The target was a helix-turn-helix protein from Eubacteriales.

Target sequence: MVVAMYEEQFSKRLTELRTQKGVSARDMSLSIGQNPGYIRAIESGTAFPTMANFFYICEYFNITPQEFFNFGEETSNGMNALVDQLKQFDAEQINALTAFIKTIVKK

Starting nanobody sequence: QWQLVESGGGLVQAGGSLRLSCTASGFAVSDYTSGWYRQTAGNEREWVAFILPDGSLSYADSVKGRFTISRDNAKNTVYLQMNSLKPEDTAVYYCATDLYTDEDDDFYWGQGTPVTVSS

The two are predicted to dock like this:
């Protein structure tokens, strides 16, 4: 049951990323050096990539594996903008911000 | 044999609304992922919204909360309801479907419908 859910989410995430890029499954397959039906087989649930090919897929989309596995989660424009700013912080700055946030988050 | 026909574009004032329609012929729109892209002069097409066969929706960050994609399977039509329009939404809007057969797999595009949002 849990494995089948992850498999379904994987296939759907691949379709979402590819359609956002505006390319066909056939064209994507060829772009990553695979047979023309490769991506469609993954999206239909009949095949799954090796880990090596999965990493090439992530590279094709210019995302990390973590970003690929962010199934179904939607992040607001405000949250994305905040995360981008936080990535510029060093560890000391993050610690200071975390301490501040703790003072305003009530239990 | 396969067709996508867009309609509903036009000129509208900022803050206004438009509803775009995309009617498919030759295939059932519910079987494939369909959605909308837009293109401004000199730029590549950018995605706007999609509806998947299972009914899942995706929106670009720039349109979330303002645009709504929907599908009427009986009319074989995909809609884009565009509210709170901004001048930045001015573009040619294209309907697209991720269409495939046993022998071919292609991303199929409509002809486009222009939308102009005046300040």
């Amino acid at each position: 049951m849990v494995v089948a859910m992850y498999e379904e989410q994987f296939s759907k995430r691949l379709t979402e990323l590819r359609t956002q890029k505006g390319v066909s499954a056939r064209d994507m397959s060829l772009s990553i050096g695979q047979n023309p039906g490769y991506i469609r087989a993954i999206e239909s649930g009949t095949a799954f990539p090796t880990m090596a090919n999965f990493f090439y897929i992530c590279e094709y989309f210019n995302i990390t594996p973590q970003e690929f596995f962010n199934f179904g989660e939607e992040t607001s424009n405000g949250m994305n903008a905040l995360v981008d700013q936080l990535k510029q912080f060093d560890a000391e700055q993050i610690n200071a911000l975390t301490a501040f946030i703790k003072t305003i988050v009530k239990k | 044999q396969w067709q996508l026909v867009e309609s509903g574009g036009g000129l509208v004032q900022a803050g206004g609304s438009l509803r775009l329609s995309c009617t498919a012929s030759g295939f059932a729109v519910s079987d494939y992922t369909s959605g909308w892209y837009r293109q401004t002069a000199g730029n590549e097409r950018e995605w706007v919204a999609f509806i998947l066969p299972d009914g899942s929706l995706s929106y670009a960050d720039s349109v979330k909360g303002r645009f709504t994609i929907s599908r009427d399977n009986a009319k074989n039509t995909v809609y884009l309801q565009m509210n709170s329009l901004k001048p930045e939404d001015t573009a040619v809007y294209y309907c697209a479907t991720d269409l495939y057969t046993d022998e071919d797999d292609d991303f199929y595009w409509g002809q486009g419908t222009p939308v102009t949002v005046s300040s």

Nothing was measured experimentally; all structures and binding effects are computational predictions.

The first mutant carried p.Asp98Gln in the binder's CDR3 (numbered sequentially along the chain). Asp98 formed salt bridges with target Arg18 and Arg40 but lay near the like-charged Glu43. Predicted binding held steady against the starting design, and the swap was not kept. Gln98 hydrogen-bonded to target Arg18 and Thr19, which, together with relief from repulsion, may have offset the lost salt bridges.

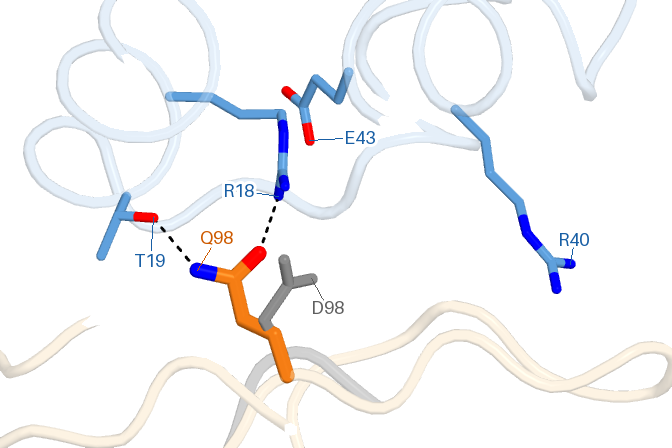
The p.Asp98Gln swap, with the old side chain in gray, the new in orange, and target Arg18, Thr19, Arg40 and Glu43 in blue. Each close-up shows one of several predicted models, with close polar atoms joined by dashes; the text goes by what most predictions agree on, which may be fewer bonds.

Also in CDR3, p.Asp105Trp replaced an aspartate that rested against target Ala25 and Arg26 and paired with Arg40. This swap probably impaired binding, according to the predictions. The mutant could not be placed reliably on the target, though a bulky, uncharged ring would plausibly suit this basic patch poorly.

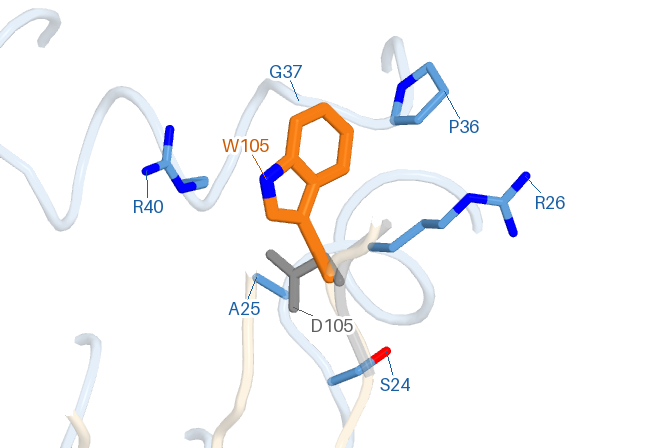
The p.Asp105Trp swap beside target Ala25, Arg26 and Arg40.

In CDR2, p.Leu52Val shortened a side chain that lay against target Lys12 and Glu16. The predicted outcome was a large loss of affinity. No dependable pose emerged, but valine may have been too short to cover the aliphatic stem of target Lys12.

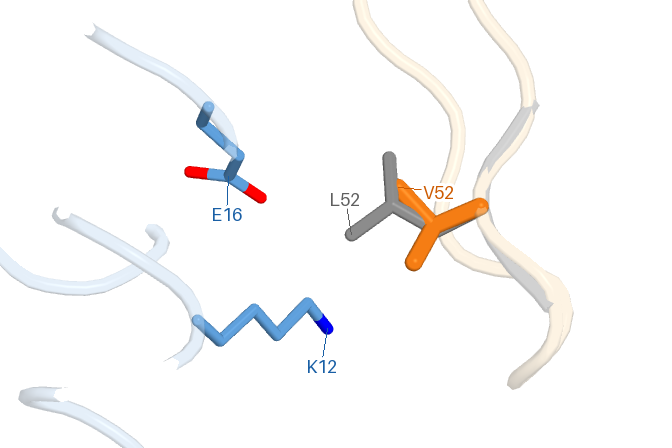
The p.Leu52Val mutant overlaid on the earlier design's pose, with target Lys12 and Glu16.

The swap p.Asp105Gln put a neutral amide where the binder's aspartate met target Ala25, Arg26 and Arg40. In the calculations, it was predicted to weaken binding. Gln105 only grazed target Ser24 and Arg26, and binder Asp98 also lost its salt bridge to Arg40. Leaving that arginine without either acidic partner was the likely cost.

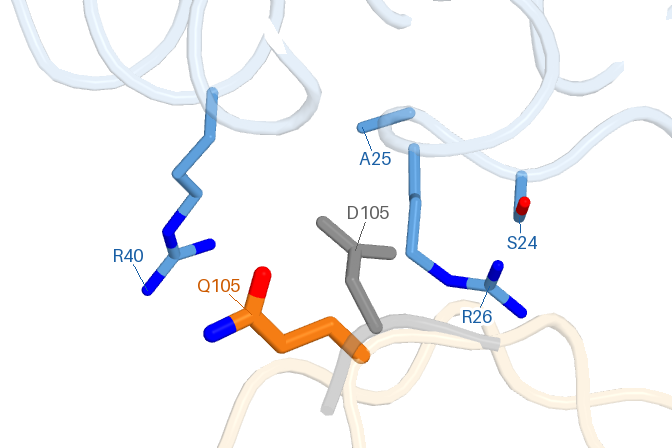
The p.Asp105Gln swap with target Ser24, Ala25, Arg26 and Arg40.

Next, p.Thr101Asn altered a CDR3 residue with no persistent target contact. For this mutant, the modelled interface bound better, and it replaced the starting sequence as the best design so far. Asn101 made no lasting contact either, so the contacts did not explain the gain; an effect on loop shape was possible.

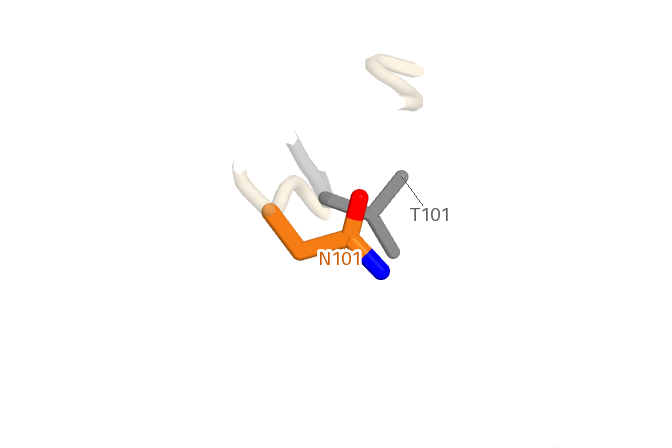
The p.Thr101Asn swap, with no target residue near enough to be drawn.

On that background, p.Phe107Leu removed a CDR3 ring seated against target Thr19, Gly22, Val23 and Ser24. The mutant was predicted to be a far weaker binder than the best design so far. Its placement was uncertain. This surface, where a target helix gives way to a loop, may need a broad, flat side chain that leucine cannot imitate.

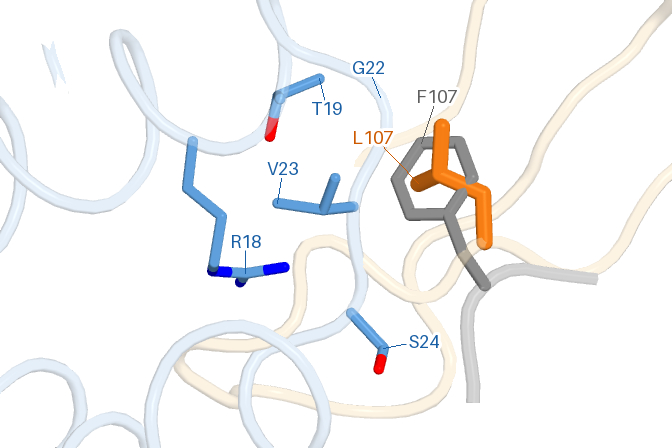
The p.Phe107Leu mutant overlaid on the earlier design's pose, with target Thr19, Gly22, Val23 and Ser24.

The CDR2 swap p.Leu52Val was then made in the Asn101 design, where Leu52 touched target Lys12. Computed binding deteriorated sharply against the best design so far. The binder adopted a different pose, with Val52 against target Asp27 and Leu30, suggesting that leucine's reach helped to anchor the original arrangement.

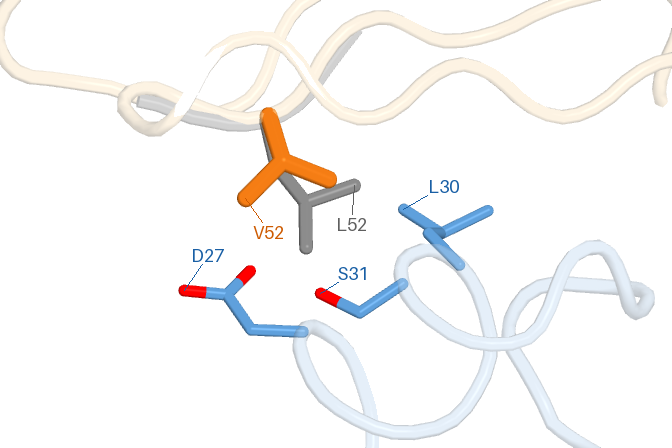
The p.Leu52Val swap near target Asp27, Leu30 and Ser31, with the earlier binder overlaid on the mutant's pose.

With p.Asp98Thr, a branched, neutral residue replaced the CDR3 aspartate that bridged target Arg18 and Arg40. This was expected to impair binding severely, and no reliable pose was obtained. Since glutamine had been tolerated here in the starting design, lost charge alone seemed an insufficient reason. Threonine perhaps could not extend a polar group as far as target Arg18.

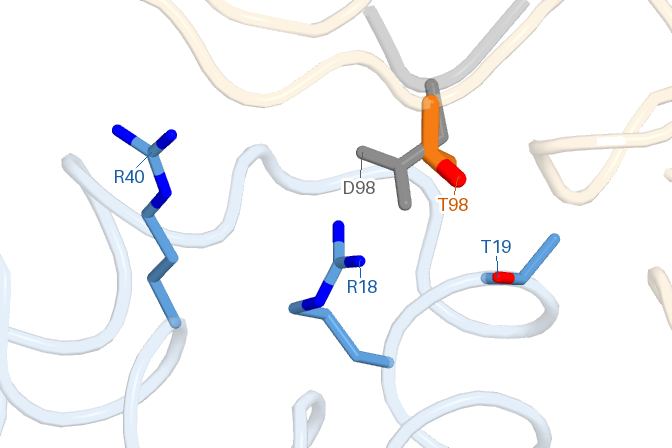
The p.Asp98Thr swap with target Arg18, Thr19 and Arg40.

Nearby in CDR3, p.Tyr100Val exchanged a ring lying against target Arg40 for a small aliphatic group. The prediction was a large drop in affinity. Val100 still touched that arginine, but the pose shifted and binder Asp98 lost its salt bridge to it. The tyrosine ring may have held the arginine in position for its partners.

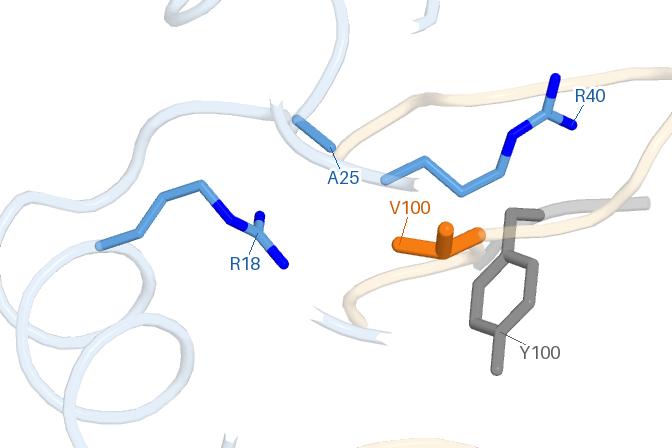
The p.Tyr100Val swap with target Arg18, Ala25 and Arg40.

The swap p.Asp105Gln was also made in the Asn101 design, where Asp105 contacted target Arg26 and paired with Arg40. Here it was predicted to weaken binding greatly. Gln105 made a backbone hydrogen bond with target Ser24 and leaned on Arg40, but the salt bridges from binder positions 98 and 105 to Arg40 were both gone. Neutral contacts apparently could not replace them.

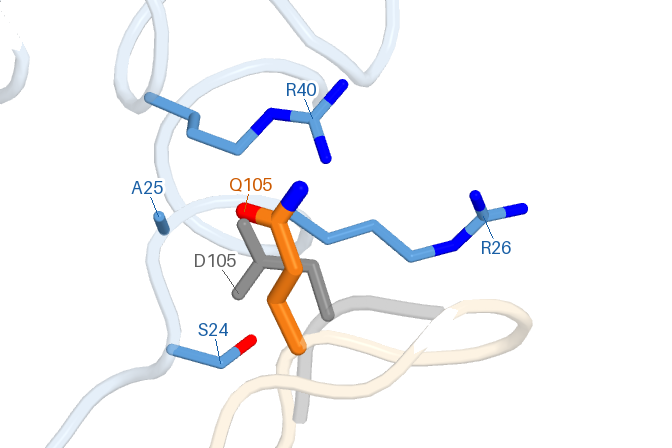
The p.Asp105Gln swap among target Ser24, Ala25, Arg26 and Arg40.

At the adjacent CDR3 position, p.Asp104Gln neutralized an aspartate that formed a salt bridge with target Arg26. The resulting interface was predicted to bind better, and Gln104 joined Asn101 in the best design so far. The glutamine had no stable target contact, leaving the gain without a direct explanation. One possibility was reduced repulsion within a very acidic loop.

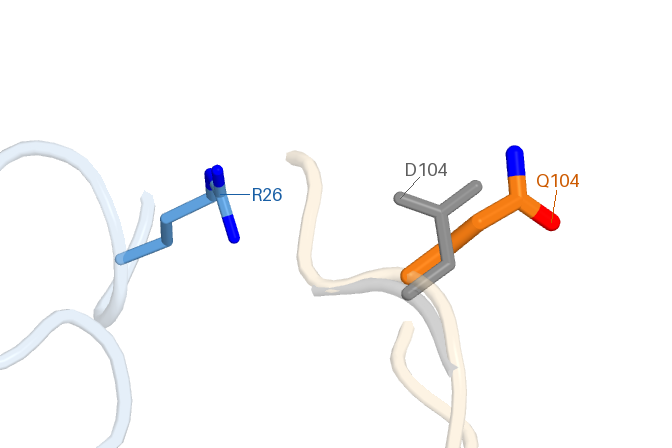
The p.Asp104Gln swap beside target Arg26.

In CDR1, p.Thr33Asn changed a residue that sat against target Thr19. The modelled binder was much weaker than the best design so far. Asn33 merely brushed target Thr15 and Thr19, while binder Phe50 lost contact with target Gln20, and binder Leu52 with target Lys12. Elsewhere, binder Asp105 gained a hydrogen bond to the target's Arg26 backbone, and binder Asp106 approached the target's like-charged Asp27. Threonine's compact, methyl-bearing side chain probably supported close packing along this helix.

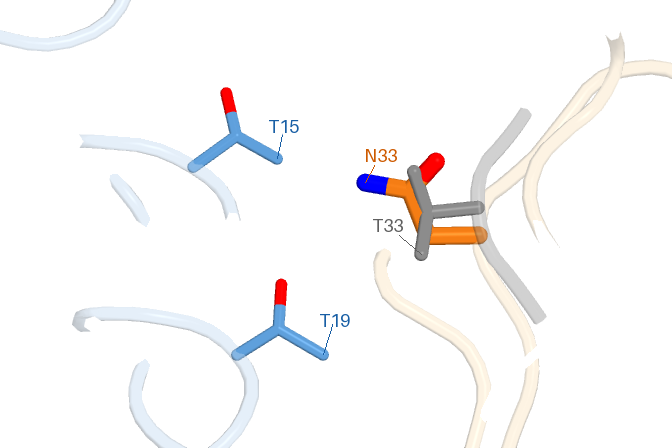
The p.Thr33Asn swap with target Thr15 and Thr19.

The swap p.Asp105Glu lengthened a CDR3 acid that, in this design, touched target Ala25 and Arg26, hydrogen-bonded to the Ala25 backbone and paired with Arg40. Predicted binding fell steeply relative to the best design so far. Glu105 retained the packing and salt bridge, but its hydrogen bond moved to the target's Arg26 backbone, and binder framework residue Trp109 lost contact with target Gly22. The extra methylene may have displaced the loop.

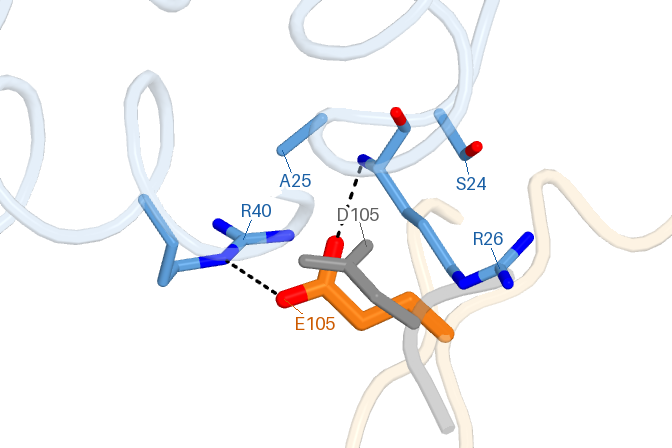
The p.Asp105Glu swap with target Ser24, Ala25, Arg26 and Arg40.

With p.Asp106Ile, a hydrophobic residue replaced a CDR3 aspartate that only skimmed target Ser24. The calculations indicated that this probably improved binding, and it was carried forward with Asn101 and Gln104. Ile106 touched the serine just as lightly, so new packing did not account for the result. Removing a charge that had approached target Asp27 in some models may have helped.

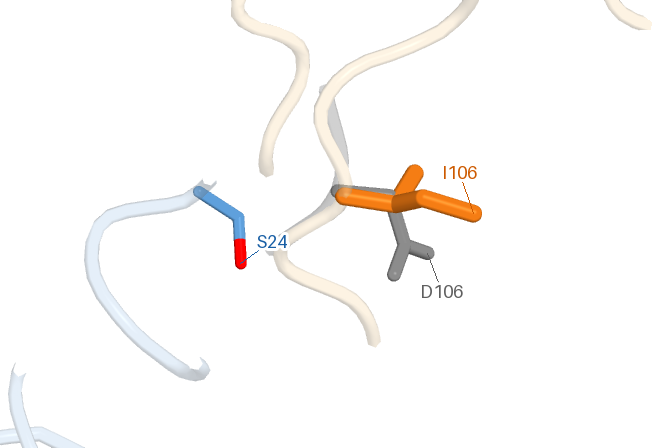
The p.Asp106Ile swap beside target Ser24.

The swap p.Tyr100Lys placed a flexible, positive side chain where the CDR3 ring had rested on target Arg40. The predicted outcome was a loss of affinity. Lys100 still touched Arg40 and formed a salt bridge with target Glu43, but lay near the positive Arg18. Binder Asp105 gained contact with target Ala25 and a hydrogen bond to the Arg26 backbone, yet both it and binder Asp98 lost their bridges to Arg40. As with valine, removing the ring seemed to unsettle that arginine.

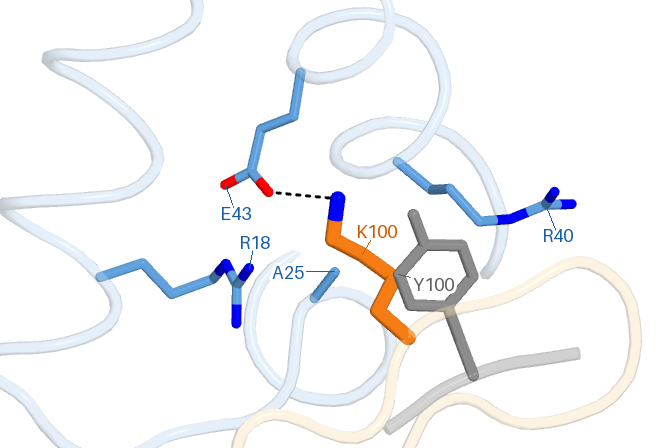
The p.Tyr100Lys swap with target Arg18, Ala25, Arg40 and Glu43.

In the Ile106 design, p.Asp105Glu again extended the aspartate that touched target Arg26 and paired with Arg40. It was predicted to weaken binding relative to the best design so far. Glu105 kept the salt bridge, lay against both arginines and hydrogen-bonded to the target's Arg26 backbone. These contacts did not explain the loss, although every swap here was consistent with a need for both aspartate's charge and its short reach.

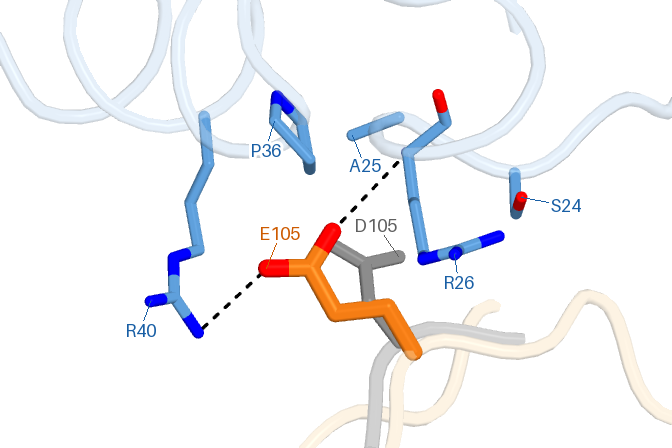
The p.Asp105Glu swap with target Ser24, Ala25, Arg26, Pro36 and Arg40.

The best design overall combined p.Thr101Asn, p.Asp104Gln and p.Asp106Ile. It was predicted to bind far better than the starting design, through a confidently modelled interface.

Final sequence: QWQLVESGGGLVQAGGSLRLSCTASGFAVSDYTSGWYRQTAGNEREWVAFILPDGSLSYADSVKGRFTISRDNAKNTVYLQMNSLKPEDTAVYYCATDLYNDEQDIFYWGQGTPVTVSS

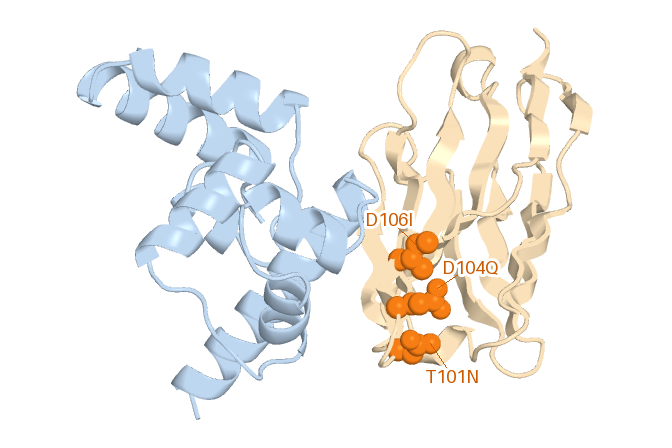
The whole final complex, with the target in pale blue, the binder in pale orange and side chains that differ from the start as orange spheres.

Taken together, the predictions favored a binder that covered the target helix from Lys12 to Gln20, the following loop and the neighboring arginines. Target Lys12 was met by the binder's Leu52, a salt bridge from Asp54 and a hydrogen bond from Ser56. Binder Phe50 covered target Glu16, Thr19 and Gln20, while framework Trp47 touched Gln20 and framework Tyr37 hydrogen-bonded to the Thr19 backbone; of these binder residues, only Leu52 was varied. Binder Phe107 and Trp109 lay over the loop at target Gly22, and binder Asp98, Tyr100 and Asp105 surrounded target Arg40.

On the binder, the predictions favored threonine at 33, leucine at 52, aromatic rings at 100 and 107, aspartate specifically at 105, and aspartate or possibly glutamine at 98. They argued against shrinking the packing residues, placing a positive charge among the target's arginines, or lengthening or neutralizing Asp105. The predicted gains lay at the margins of the interface, where CDR3 fared better with asparagine at 101 and with uncharged glutamine and isoleucine in place of the acids at 104 and 106.